Mutations in a minibinder against dihydrofolate reductase type 6

The target is dihydrofolate reductase type 6 from Proteus mirabilis, an enzyme that reduces dihydrofolate to tetrahydrofolate. The site spans a helix, its flanking loops and neighboring strands, and a 75-residue minibinder meets it with two helices. All structures and binding effects here are predicted by computation, not measured.

Target sequence: MKISLMAAVSENGVIGSGLDIPWHVQGEQLLFKAMTYNQWLLVGRKTFDSMGKLPNRKYAVVTRSKIISNDPDVVYFASVESALAYLNNATAHIFVSGGGEIYKALIDQADVIHLSVIHKHISGDVFFPPVPQGFKQTFEQSFSSNIDYTYQIWAKG

Starting binder: MSKEEKEEKKKKREELRKLFKEMVEELLKDLKEEGINPKHYVLALLEMFEMNVDDKILKEEIREQKEKVKEEIAQ

Predicted starting complex, target first:
């Protein structure tokens, strides 16, 4: 199963502040939305609750809470390991959508990392982990917006 | 490759073409509503999609579309 991480990060590595996303960048969320269309998302409970459910996706949500889902597109797991075991039989490709603990747990297993680097230094307490050795940047595209950003693809070489 | 393997590969390729078309349509609709020039966004989506397909015929189609979009940007 191919594992892709997808994140928006500030110049100083911030991905969040508590439960809030500390910026609004016009257009950046539309690229994420298009790239995840009809895909599986692996996400932590706090991030899932914050981003909201989009139609035409399936969600594997990691939480220690016991939750019974009535939505066929949302499945809850007690751990990252149990989510991956299920997903290996459900799909060939997953998008890991955060938060910080989920990225940290999976970055060493990632095949691809998609980063939107927001051209701003932002105060926050949740950080994207360092990109591991063996990853090389294979693509970059800058976008002008209310805050400029650069989309990057990192892949193992 | 057997006739059955060729047929299955063609069906999978068509499914991937349909998926990509739906991704692009969703992106173009949203960008139009916000008044954003779509060409650089479509190029980024093509790069991501090319990385996620192993089919040689489909990869070549994606590369041709990328070159077309790059030419339109350079105008």
């Amino acid at each position: 199963m191919k594992i892709s991480l997808m994140a928006a990060v500030s110049e100083n590595g911030v991905i969040g502040s508590g439960l809030d996303i500390p910026w609004h960048v016009q257009g950046e969320q539309l690229l994420f939305k298009a790239m995840t269309y009809n895909q599986w998302l692996l996400v932590g409970r706090k991030t899932f609750d914050s981003m909201g459910k989009l139609p035409n996706r399936k969600y594997a949500v990691v939480t220690r809470s016991k939750i019974i889902s009535n939505d066929p597109d949302v499945v809850y797991f007690a751990s990252v390991e149990s989510a991956l075991a299920y997903l290996n039989n459900a799909t060939a490709h997953i998008f890991v959508s955060g938060g910080g603990e989920i990225y940290k747990a999976l970055i060493d297993q990632a095949d691809v990392i998609h980063l939107s680097v927001i051209h701003k230094h932002i105060s926050g307490d949740v950080f994207f982990p360092p990109v591991p050795q063996g990853f090389k940047q294979t693509f970059e595209q800058s976008f002008s917006s209310n805050i400029d950003y650069t989309y990057q693809i990192w892949a193992k070489g | 490759m057997s006739k059955e393997e060729k047929e299955e590969k063609k069906k999978k390729r068509e499914e991937l073409r349909k998926l990509f078309k739906e991704m692009v349509e969703e992106l173009l609709k949203d960008l139009k509503e916000e008044g954003i020039n779509p060409k650089h966004y479509v190029l980024a989506l093509l790069e991501m999609f090319e990385m996620n397909v192993d089919d040689k015929i489909l990869k070549e189609e994606i590369r041709e579309q990328k070159e077309k979009v790059k030419e339109e940007i350079a105008q």

Each design makes one binder mutation in the parent sequence, the best design so far.

Problem. Binder Asp30, in the first helix, touches target Leu30 and forms a salt bridge with target Lys33. What does D30N do?

Solution. It is computed to be strongly unfavorable, and no reliable binding pose emerges. Asparagine keeps the size but removes the charge, so the charge probably matters.

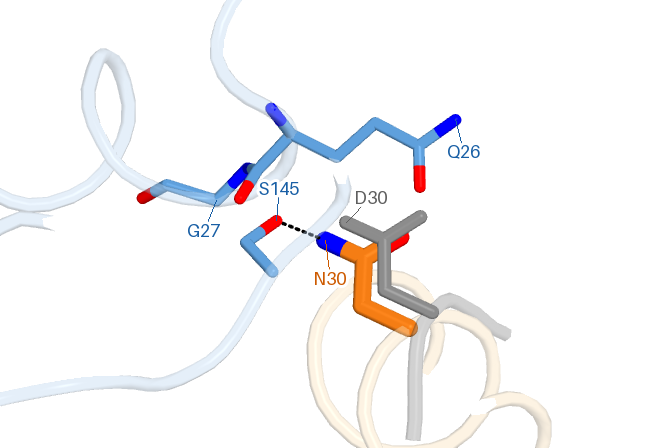
D30N, with the old binder overlaid on the new pose, shows the old side chain in gray, the new in orange and target Gln26, Gly27 and Ser145 in blue. Here and below, any dashes link polar atoms that lie close in one sampled model; only those that persist from model to model count as bonds in the text.

Problem. Binder Met48, in the second helix, lies against target Met35 and His114. How does M48Q fare?

Solution. This design is computed to be highly unfavorable. Glutamine reaches the same residues, but its polar amide probably suits this largely nonpolar patch poorly.

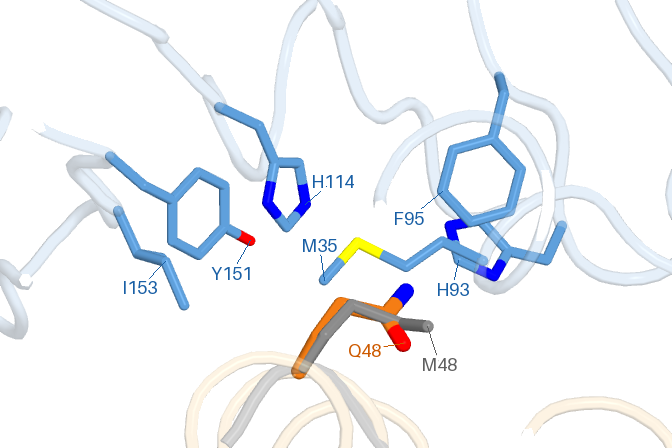
M48Q is shown with target Met35, Phe95 and His114.

Problem. Binder Glu47 rests on Phe139 in a target strand. What follows from E47A?

Solution. The mutation is computed to be very unfavorable, leaving the binder's placement uncertain. Alanine may be too short to cover the aromatic ring, though the lost charge could also matter.

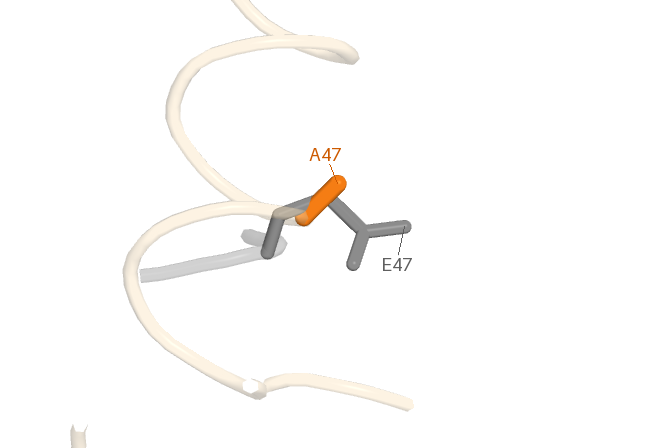
E47A is shown with the old binder overlaid on the new pose.

Problem. Binder Ala44 sits against target Leu31 and Tyr151. What is the effect of A44I?

Solution. It is computed to be strongly unfavorable. Isoleucine meets target Phe139, Gln141 and Phe143 instead, while binder Glu22 and Glu26 lose target Tyr37. The branched side chain probably crowds a close-fitting spot.

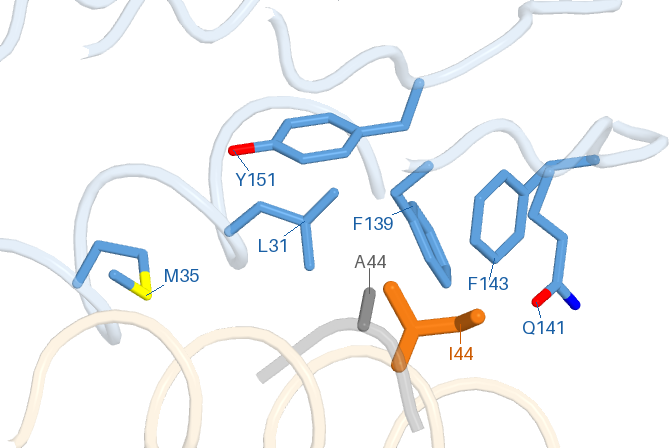
A44I is shown with target Leu31, Phe139, Phe143 and Tyr151.

Problem. Binder Glu34 hydrogen-bonds to Gln26 in a target loop and touches target Leu30. How does E34N compare?

Solution. It is computed to be unfavorable by a wide margin, with no dependable pose. Asparagine is neutral and one carbon shorter, and either difference could be responsible.

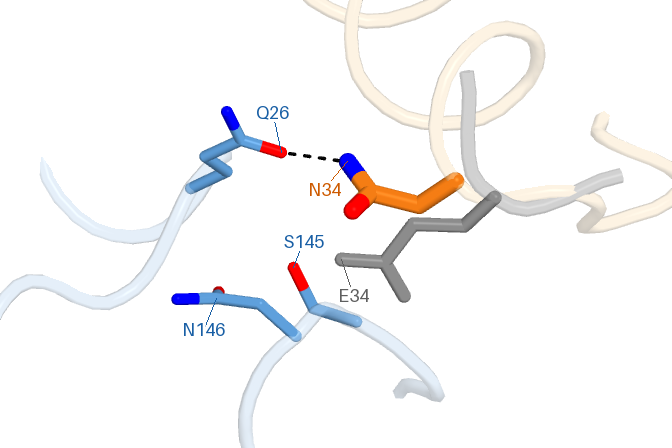
E34N is shown near target Gln26, Ser145 and Asn146, with the old binder overlaid on the new pose.

Problem. What happens when the same glutamate, beside target Gln26 and Leu30, undergoes E34Q?

Solution. The change is computed to be neutral, and the parent sequence stays. Glutamine keeps the hydrogen bond to target Gln26, suggesting that reach matters more than charge here.

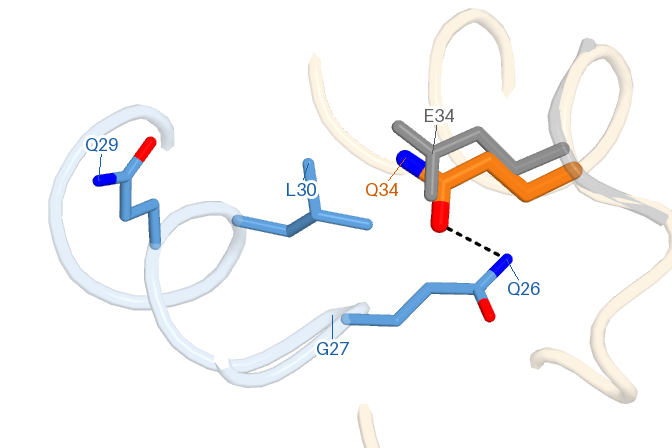
E34Q is shown with target Gln26, Gly27 and Leu30.

Problem. Binder Met51 contacts target Val112 and Ile153 and makes a backbone hydrogen bond with target Lys2. What does M51L do?

Solution. It is computed to be about neutral and is not kept. Leucine retains the backbone bond and the Val112 contact, so another nonpolar side chain apparently serves.

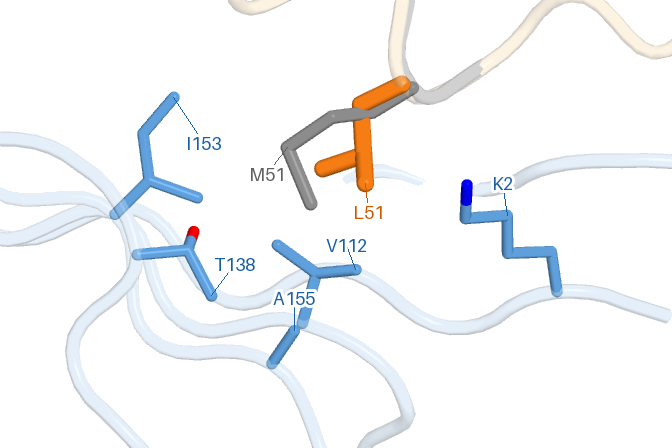
M51L is shown with target Lys2, Val112 and Ile153.

Problem. Binder Met23 leans on target Tyr37, just past the target helix. How does M23Q fare?

Solution. The mutation is computed to be favorable and enters the parent sequence. Glutamine touches target Ala34 and Tyr37 and hydrogen-bonds to the backbone of Ala34 and Met35. Its amide plausibly satisfies backbone groups exposed at the helix end.

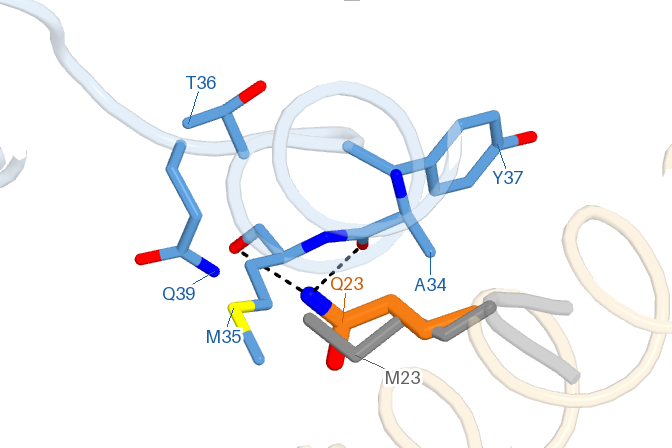
M23Q is shown with target Ala34, Met35 and Tyr37.

Problem. Binder Glu26 now touches only target Tyr37, having lost its salt bridge with target Arg57. What follows from E26L?

Solution. Computed to be favorable, E26L is carried forward with M23Q. Leucine contacts target Lys33 and Tyr37, and probably suits the aromatic ring better than an unpaired carboxylate does.

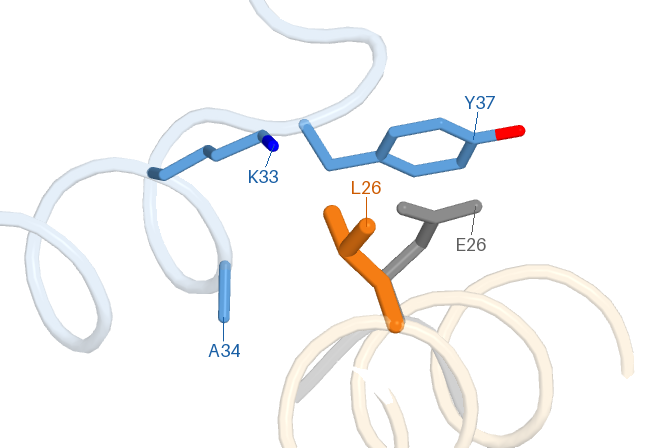
E26L is shown with target Lys33, Ala34 and Tyr37.

Problem. Binder Met48 now contacts target Met35, Phe95 and His114. What is the effect of M48A?

Solution. This design is computed to be favorable and becomes the parent sequence. Alanine touches only target Met35, while binder Gln23 gains a hydrogen bond to the backbone of target Tyr37. A small nonpolar residue may let the helices settle without burying an amide, as glutamine would.

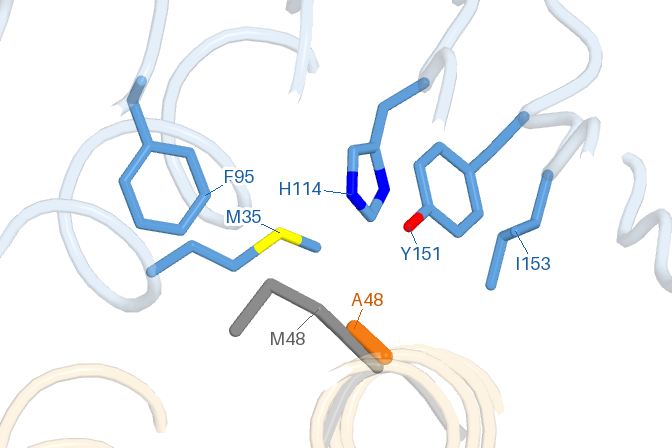
M48A is shown with target Met35, Phe95 and His114.

Problem. Binder Leu45 rests against Ala34 in the target helix. How does L45V compare?

Solution. It is computed to be slightly unfavorable. Valine touches target Met35 instead, and binder Ala44 loses target Leu31. Shorter reach or valine's weaker preference for helices may explain the small cost.

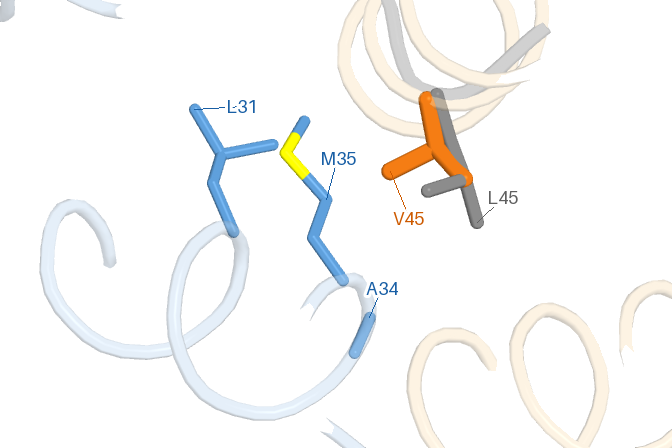
L45V is shown with target Leu31, Ala34 and Met35.

Problem. Binder Gln23 hydrogen-bonds to the backbone of target Ala34, Met35 and Tyr37. What does the reversal Q23M do?

Solution. It is computed to be neutral, and glutamine stays. Methionine lies against the same residues without those bonds. With binder Leu26 and Ala48 present, packing may compensate, so glutamine's earlier advantage seems to depend on context.

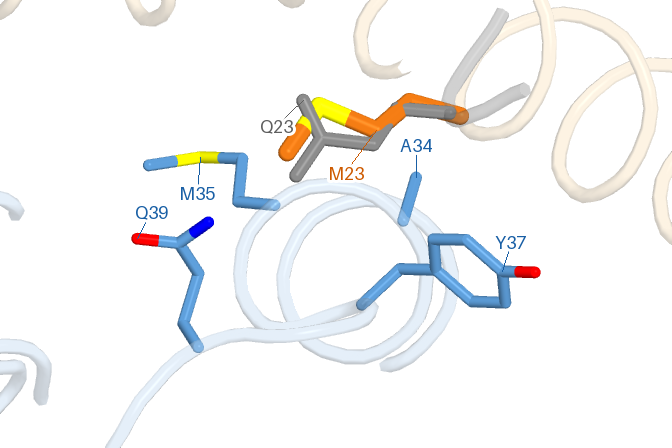
Q23M is shown with target Ala34, Met35 and Tyr37.

Problem. Binder Met51 now spans target Val112, Thr138, Ile153 and Ala155, and keeps its backbone bond with target Lys2. How does M51V fare?

Solution. The effect is computed to be negligible, so methionine remains. Valine preserves the bond and the contacts with Val112 and Ile153, suggesting that the outer contacts add little.

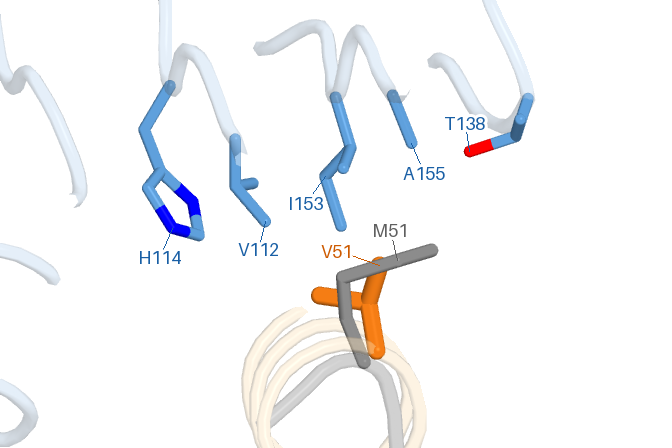
M51V is shown with target Val112, Thr138, Ile153 and Ala155.

Problem. Binder His40 touches Gln141 on a target strand. What follows from H40Y?

Solution. The mutation is computed to be neutral and is not adopted. Tyrosine makes the same contact. The salt bridge from binder Asp30 to target Lys33 disappears, so that pairing alone may not explain the D30N result.

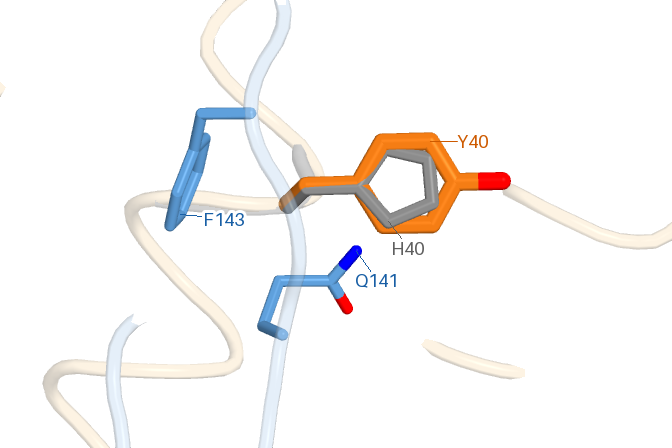
H40Y is shown with target Gln141 and Phe143.

Problem. Binder Tyr41 nestles against target Leu31 and Phe143 and hydrogen-bonds to target Tyr149. What does Y41D do?

Solution. It is computed to be strongly unfavorable. Aspartate only grazes target Phe143 and Ser144, and the binder shifts position. A short, charged side chain probably cannot replace a ring on this hydrophobic surface.

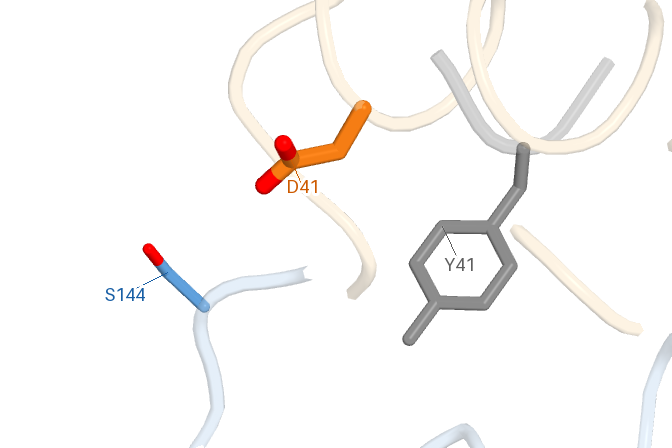
Y41D is shown near target Ser144, with the old binder overlaid on the new pose.

Problem. Binder His40 still lies against target Gln141. How does H40K compare?

Solution. This design is computed to be neutral, leaving the parent sequence unchanged. Lysine contacts target Gln141 and Phe143. Since histidine, tyrosine and lysine perform alike, the position appears tolerant.

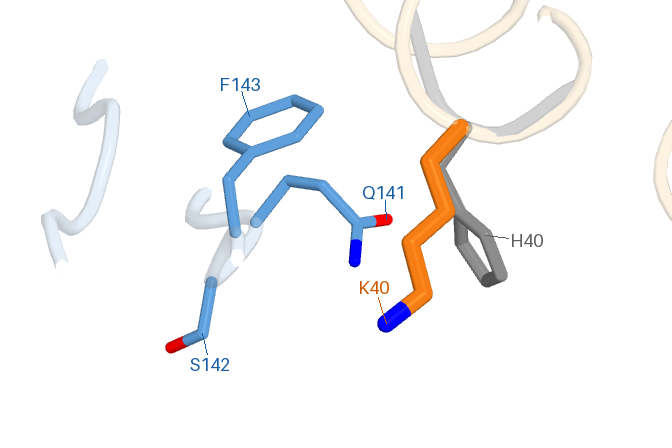
H40K is shown with target Gln141, Ser142 and Phe143.

Problem. Binder Glu22 touches target Tyr37. What is the effect of E22Y?

Solution. It is computed to be unfavorable. The new ring still touches Tyr37, and the contacts offer no clear explanation.

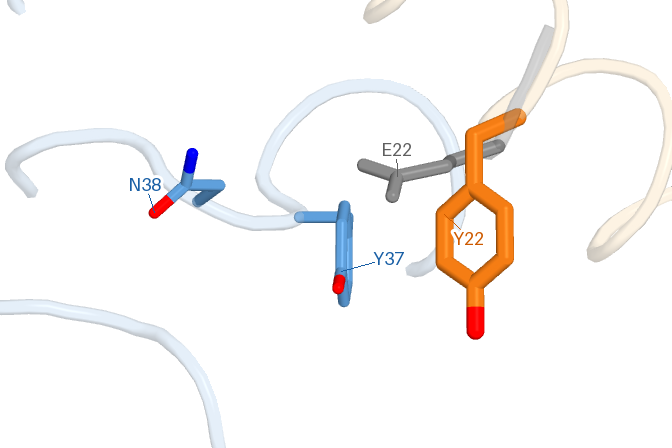
E22Y is shown with target Tyr37 and Asn38.

The best design combines M23Q, E26L and M48A. It is computed to be far more favorable than the start, with a confidently predicted interface.

Final binder: MSKEEKEEKKKKREELRKLFKEQVELLLKDLKEEGINPKHYVLALLEAFEMNVDDKILKEEIREQKEKVKEEIAQ

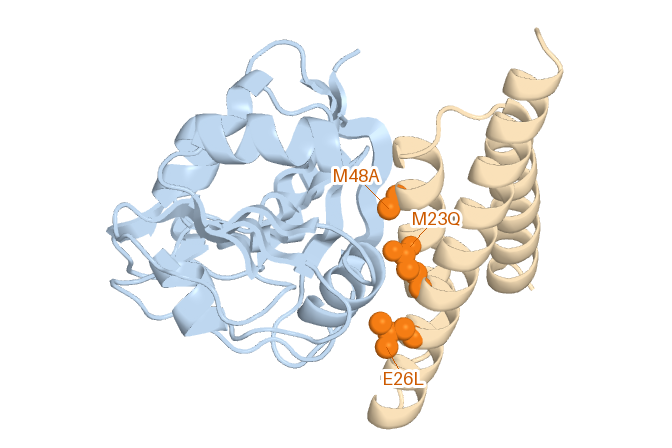
The final complex shows the target in pale blue and the binder in pale orange, with the side chains changed by M23Q, E26L and M48A as orange spheres.

The predictions favor a binder whose second helix fits closely against the hydrophobic surface around target Leu31, Met35, Phe139 and Phe143. That means aromatic Tyr41, small nonpolar residues at 44 and 48, glutamate at 47 and, mildly, leucine over valine at 45. Binder position 51 accepts several nonpolar side chains, and position 40 accepts varied chemistry.

On the binder's first helix, they favor aspartate at 30, the reach of glutamate or glutamine at 34, and leucine at 26 against target Tyr37. Glutamine at 23 suits the end of the target helix, although methionine does as well in the final context. They disfavor asparagine at binder position 30 or 34, tyrosine at 22, aspartate at 41, branched bulk at 44, truncation at 47 and a polar amide at 48.